Minibinder mutations against a DUF3489 domain-containing protein

The target is a DUF3489 domain-containing protein from Nitrospirota, possibly one domain of a longer chain. Its site spans helical surface and neighboring strands, and mixes aromatic, aliphatic and charged side chains.

Target sequence: MAQHTPVEDQVIDLLHRAHTCDLEEVTRTCTKLTWNQVFLAVDRMSRSGEILLMPRGRGIYTLTFPHRQEGRPDRRSLPS

Starting binder, 72 residues: SREEIRKAVLAAAKIYKKHGEAGINEIAANLISDGFSSSNIFLVLRNIRDAFAEGLSIEEAVNIVLKKLEQQ

The predicted pose of the binder on its target:
Amino acid sequence: MAQHTPVEDQVIDLLHRAHTCDLEEVTRTCTKLTWNQVFLAVDRMSRSGEILLMPRGRGIYTLTFPHRQEGRPDRRSLPS
Amino acid sequence: SREEIRKAVLAAAKIYKKHGEAGINEIAANLISDGFSSSNIFLVLRNIRDAFAEGLSIEEAVNIVLKKLEQQ
Repeated sequence: MAQHTPVEDQVIDLLHRAHTCDLEEVTRTCTKLTWNQVFLAVDRMSRSGEILLMPRGRGIYTLTFPHRQEGRPDRRSLPS
Repeated sequence: SREEIRKAVLAAAKIYKKHGEAGINEIAANLISDGFSSSNIFLVLRNIRDAFAEGLSIEEAVNIVLKKLEQQ
């Protein structure tokens, strides 16, 4: 399996904790990372399909993991 | 305004052409100062980088970015 850089690990760890986060949150939360580091990590992982950039409107993209399988019902967005 | 956005993107493309990845921090700082969101900064950087990787000119790169920004 491919190895992640320490920067990529930090982004992945943030996503595990938050489930989804936008790029504003990444830059705000990972204050020790420069834009060069964040951009290259997010760009590489989104192109490889390890994360998804999803549009939310008004020029905001969110990061999320690409596969969410049934397994545990931890959250419901059921009709109600 | 559209003209202000174009000037900001043009400046970003010039920095990237000269410095490559080493210019990313300067580009981001400038775009933050110009009011761009982190998502839009990412869009600018990705499309500038891709355009130059394809051998496109600065003008071509700027036009691609502006088109992408307008599509949001």

All structures here are modelled, so every effect on binding is a prediction and none is a measurement.

The binder, the first current lead, docks mainly through helices 2 and 3. Its Ile24, Ala28, Ile41 and Leu45 lie against target Trp35, and its Phe42 sits among target Leu23, Phe39, Val42, Asp43 and Leu53. Binder Arg46 and Arg49 pair with target Asp43, and binder Asp50 with target Arg47. All mutations are in the binder.

With p.Ala28Thr/p.Leu45Phe, the modelled interface deteriorates sharply. Both original residues touch target Trp35, and Leu45 also meets target Phe39. The variant has no reliable docking, perhaps because larger side chains crowd these rings.

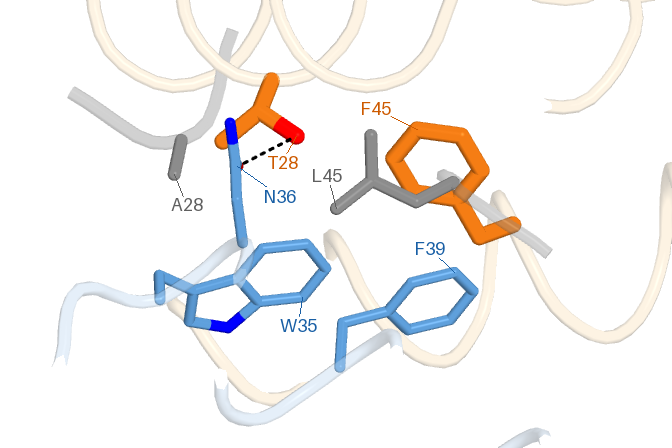
p.Leu45Phe and p.Ala28Thr near target Trp35, Asn36 and Phe39, with old side chains gray, new ones orange and target residues blue. Throughout, dashed lines are the polar contacts of just the one model drawn; the text goes by what most predictions agree on, which may be fewer bonds.

For p.Asn25Asp/p.Ser38Ala, predicted affinity increases, and the variant becomes the current lead. Asp25 keeps the hydrogen bonds to the backbone of target Trp35 and Asn36 and adds packing on Asn36; a carboxylate plausibly suits this start of a target helix. Ala38 gives up serine's side-chain bonds to target Glu24 and Thr27 but keeps its backbone bond and its packing on target Leu23, Glu24 and Trp35. Binder Ile24 and Ser39 also gain contacts. Either mutation could be responsible.

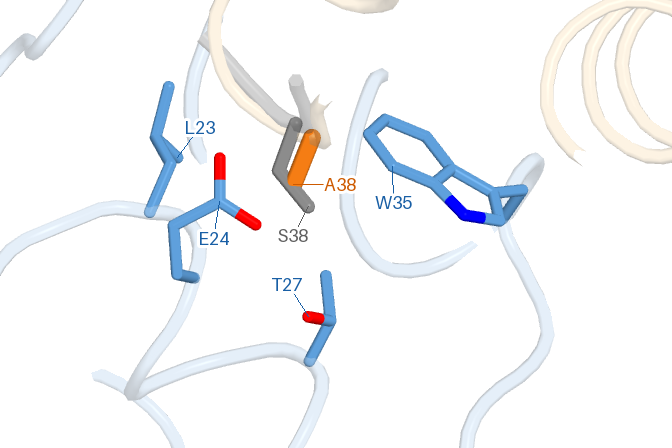
p.Ser38Ala beside target Leu23, Glu24, Thr27 and Trp35.

The variant p.Glu21Ser/p.Ala28Leu/p.Ile32Val/p.Phe42Met gives a large predicted loss. No dependable pose emerges. Flexible methionine may fill the Phe42 pocket poorly, and leucine may be too big against target Trp35. Serine also shortens a residue that rested on target Leu40, whereas Ile32 only grazed the target.

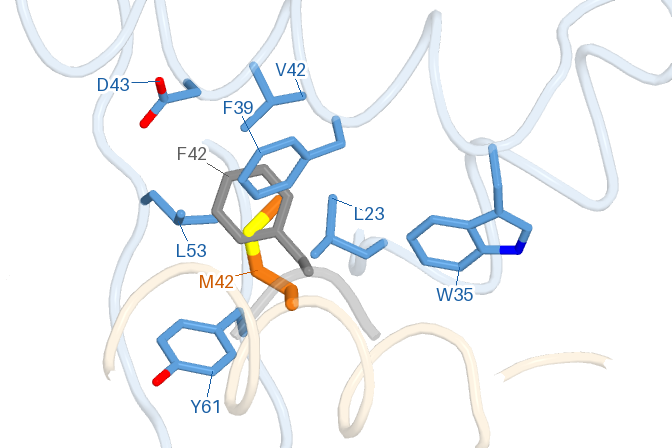
p.Phe42Met among target Leu23, Phe39, Val42, Asp43 and Leu53.

Introducing p.Asp25Trp/p.Arg46Trp is predicted to weaken binding greatly. Tryptophan can reproduce neither Asp25's acceptance of target backbone hydrogen bonds nor Arg46's salt bridge to target Asp43, which may explain why the binder finds no settled position.

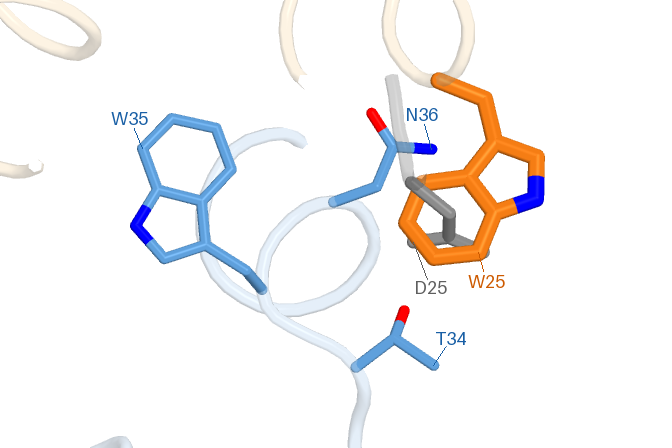
p.Asp25Trp near target Thr34, Trp35 and Asn36.

The combination p.Ile24Gln/p.Ser39Asp/p.Phe42His/p.Leu43Phe is predicted to be severely damaging. Docking becomes uncertain. Glutamine and histidine bring polarity to positions that packed on target Phe39, while aspartate puts a charge where Ser39 bonded to target Glu24, Gly59 and Tyr61. The effect of enlarging Leu43, against target Tyr61, cannot be separated from these.

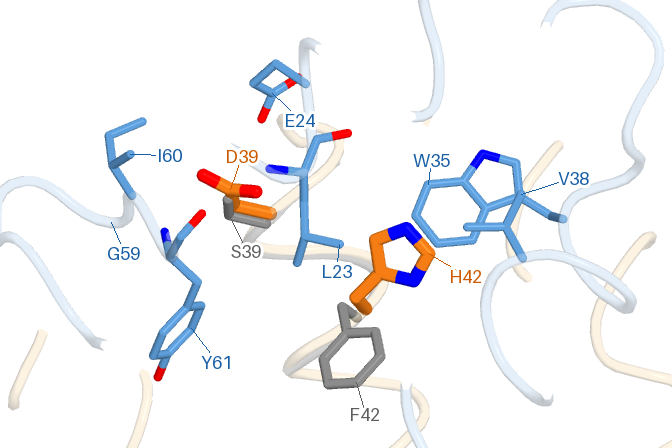
p.Phe42His and p.Ser39Asp, overlaid on the earlier pose, near target Leu23, Glu24, Trp35 and Tyr61.

With p.Leu56Lys/p.Lys67Arg, predicted affinity is essentially unchanged, and the current lead stays. Neither the loop position 56 nor position 67 in helix 4 touches the target consistently, before or after. Binder Ser39 loses its bond to target Gly59 at no evident cost.

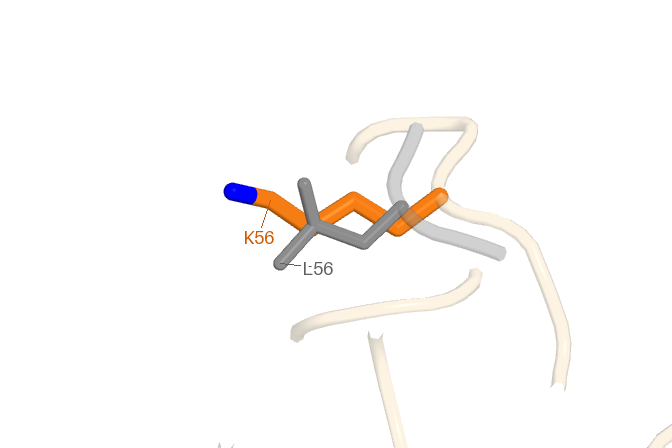
p.Leu56Lys, with no target residue close enough to show.

The pair p.Ala11Glu/p.Ile32Lys is predicted to be tolerated, without displacing the current lead. Position 11 in helix 1 makes no lasting target contact, and lysine gives up only Ile32's marginal touch on target Trp35. Binder Phe42 gains contact with that ring while a few contacts elsewhere lapse.

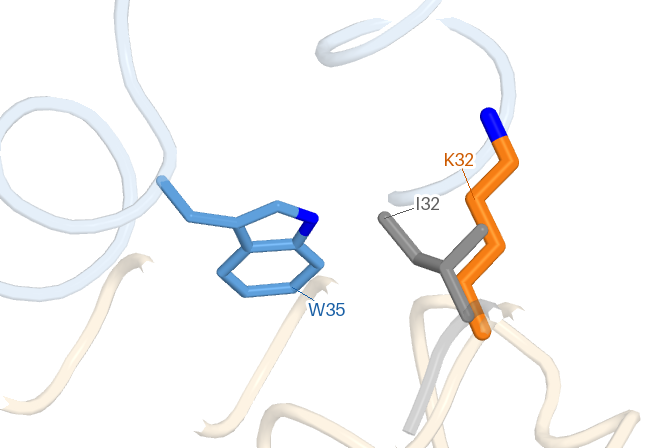
p.Ile32Lys near target Trp35.

Under p.Glu21Asp/p.Asp25Pro/p.Leu45Gln/p.Arg49Tyr, the modelled interface deteriorates heavily. The binder adopts a different pose: Asp21 grazes target Pro55, Pro25 lies on target Leu53 and Pro55, Gln45 bonds to target Tyr61, and Tyr49 meets target Gly57 and Arg58. Losing Asp25's hydrogen bonds, Leu45's nonpolar packing and Arg49's charge together probably unseats the original arrangement.

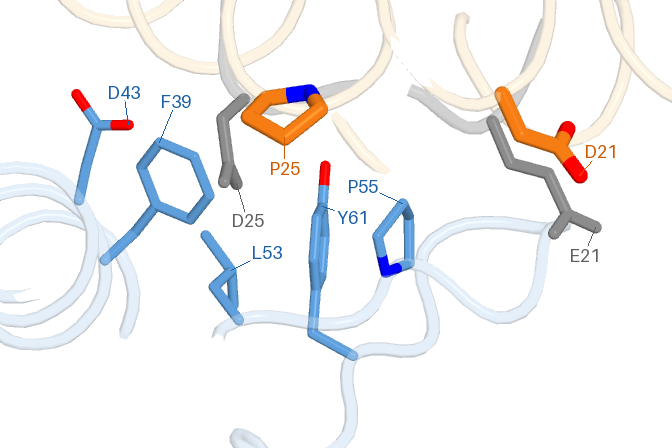
p.Asp25Pro and p.Glu21Asp, with the old binder overlaid on the new pose, near target Phe39, Leu53 and Pro55.

A large predicted loss follows p.Ala28Phe/p.Leu45Tyr/p.Arg46Gln/p.Arg49His. The model cannot place this binder with confidence. New rings at 28 and 45 probably crowd target Trp35, and replacing both arginines removes the charges that paired with target Asp43.

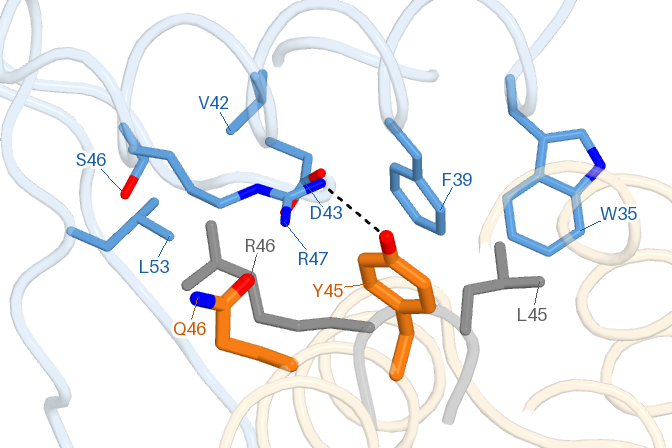
p.Arg46Gln and p.Leu45Tyr near target Trp35, Phe39, Asp43 and Ser46.

For p.Ile41Trp/p.Arg46Trp, predicted affinity decreases steeply. Trp41 keeps contact with target Trp35 and adds Phe39, while Trp46 lies on target Phe39 and Leu53. However, Arg46's salt bridge to target Asp43 and hydrogen bond to target Ser46 vanish, and binder Ile24 and Ala38 come off Trp35. Added aromatic surface apparently does not repay the lost polar pairing and disturbed fit.

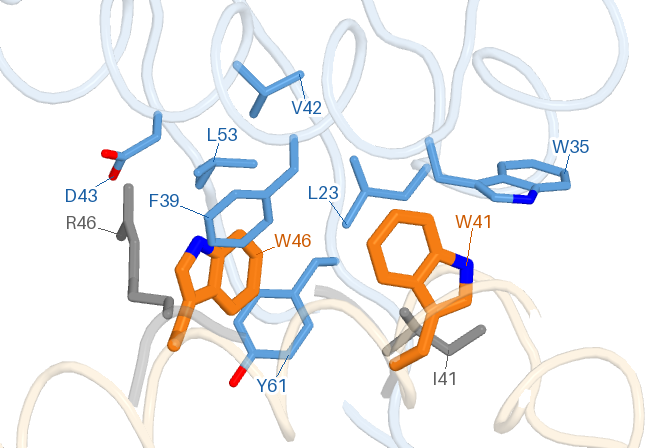
p.Arg46Trp and p.Ile41Trp near target Trp35, Phe39, Asp43 and Leu53.

The modelled interface holds about level with p.Leu43Ile/p.Arg49Lys, and the variant is not carried forward. Ile43 rests on target Tyr61 as leucine did. Lys49 preserves both the packing on target Phe39 and the salt bridge to target Asp43, suggesting that either long, positive side chain serves here.

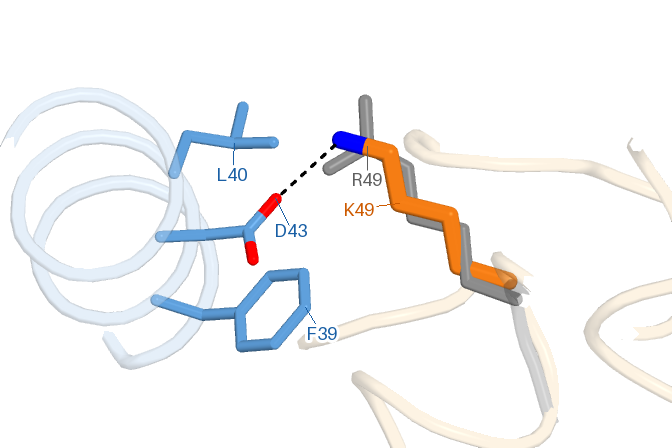
p.Arg49Lys beside target Phe39, Leu40 and Asp43.

The variant p.Ser37Ala/p.Leu45Met is predicted to weaken binding. Position 37, in a loop, only skims the target in either form. Met45 retains target Phe39 but loses Trp35, as does binder Ile24, and binder Ser39 and Leu43 lose contacts with target Gly59 and Tyr61 respectively. Methionine may support the packing less well than branched leucine, though the loop mutation could contribute.

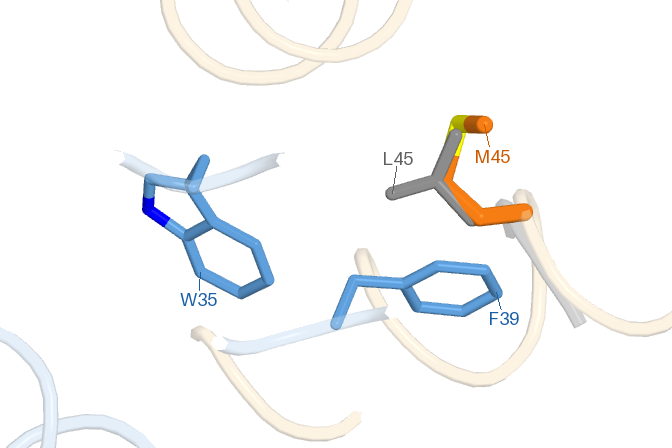
p.Leu45Met beside target Trp35 and Phe39.

With p.Phe42Leu/p.Leu45Phe, the predicted loss is severe. Exchanging these helix 3 residues keeps the overall composition, yet leaves no credible pose. Leucine probably underfills the Phe42 pocket, while phenylalanine may not fit against target Trp35 and Phe39. Shape seems to matter beyond hydrophobicity.

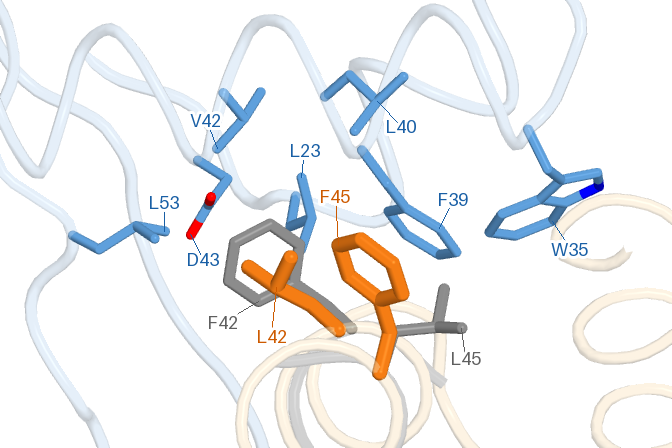
p.Phe42Leu and p.Leu45Phe near target Leu23, Trp35, Phe39 and Leu53.

Combining p.Glu21Asp/p.Asp25Asn/p.Ile41Ala/p.Leu45Met is predicted to be highly damaging. Asp21 loses the backbone bond to target Asn36 and scarcely reaches target Leu40. Asn25 bonds to Asn36 but no longer to target Trp35, and Ala41 hardly meets that ring, which binder Ala38 also leaves. Met45 touches both target Trp35 and Phe39 here, so the cost may lie more in the other weakened contacts.

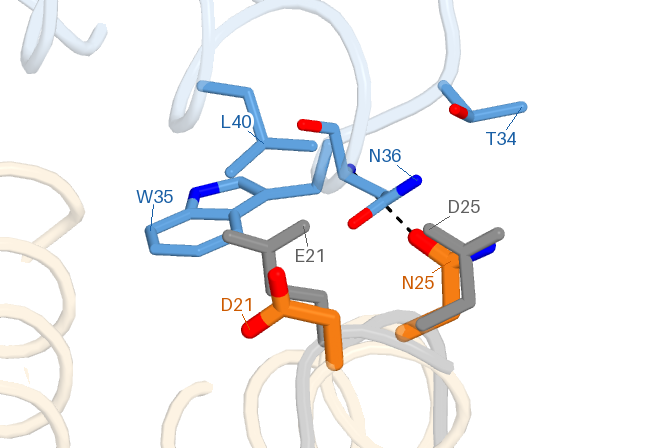
p.Asp25Asn and p.Glu21Asp near target Thr34, Trp35, Asn36 and Leu40.

Predicted affinity decreases drastically with p.Glu21Leu/p.Ala28Leu/p.Leu45Arg/p.Arg49Glu. No trustworthy complex results. Arg45 puts a charge into the packing against target Trp35 and Phe39, Glu49 would repel target Asp43, and Leu28 adds bulk beside Trp35. These likely problems mask any effect of Leu21 near target Leu40.

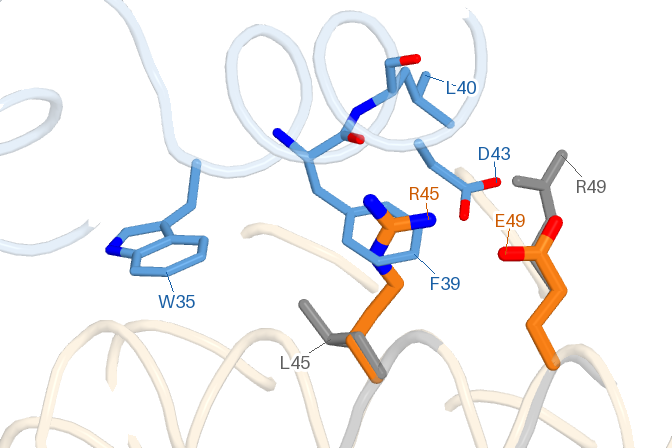
p.Leu45Arg and p.Arg49Glu, overlaid on the earlier pose, near target Trp35, Phe39 and Asp43.

With p.Lys18Arg/p.Glu21Val/p.Ala22Pro/p.Leu43Phe, the modelled interface improves, making this the current lead. Val21 keeps the backbone bond to target Asn36 and offers target Leu40 a nonpolar partner, while Phe43 sets an aromatic ring against target Tyr61. Pro22 only brushes Asn36 but may stiffen the start of helix 2; Arg18 has no persistent target contact. Binder Arg46 gains packing on target Arg47, while binder Ile24 and Ser39 lose the contacts they gained earlier. The contacts alone do not explain the gain or single out a mutation.

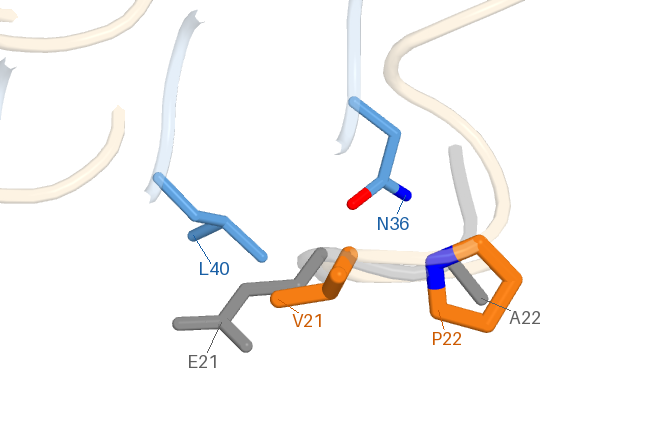
p.Glu21Val and p.Ala22Pro near target Asn36 and Leu40.

This variant is the best overall, with a confidently modelled interface and a large predicted gain over the start. It carries p.Lys18Arg/p.Glu21Val/p.Ala22Pro/p.Asn25Asp/p.Ser38Ala/p.Leu43Phe.

Final binder: SREEIRKAVLAAAKIYKRHGVPGIDEIAANLISDGFSASNIFFVLRNIRDAFAEGLSIEEAVNIVLKKLEQQ

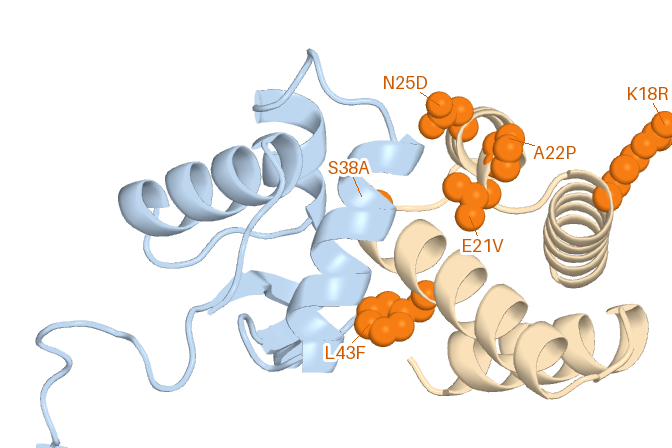
The final complex, with the target pale blue, the binder pale orange and side chains that differ from the start as orange spheres.

The predictions favor a closely fitted nonpolar surface around target Trp35 and Phe39: binder Ile24, Ile41 and Leu45, small alanines at 28 and 38, and Phe42 in the pocket reaching target Leu23 and Leu53. Around it they favor binder Asp25 against the backbone of target Trp35 and Asn36, Ser39 bonding to target Tyr61, Arg46 paired with target Asp43, and Asp50 with target Arg47. Position 49 takes arginine or lysine, although Arg49 retains only its packing on target Phe39 in the final model. At the edges, binder Val21 and Phe43 suit target Leu40 and Tyr61, while positions 11, 32, 56 and 67 accept charged residues.

Since mutations came in groups, individual assignments remain inferences. The pattern argues against extra bulk at binder 28, 41 or 45, shrinking Ile41, replacing Phe42, polar groups in the nonpolar center, and removing the positive charges that face target Asp43.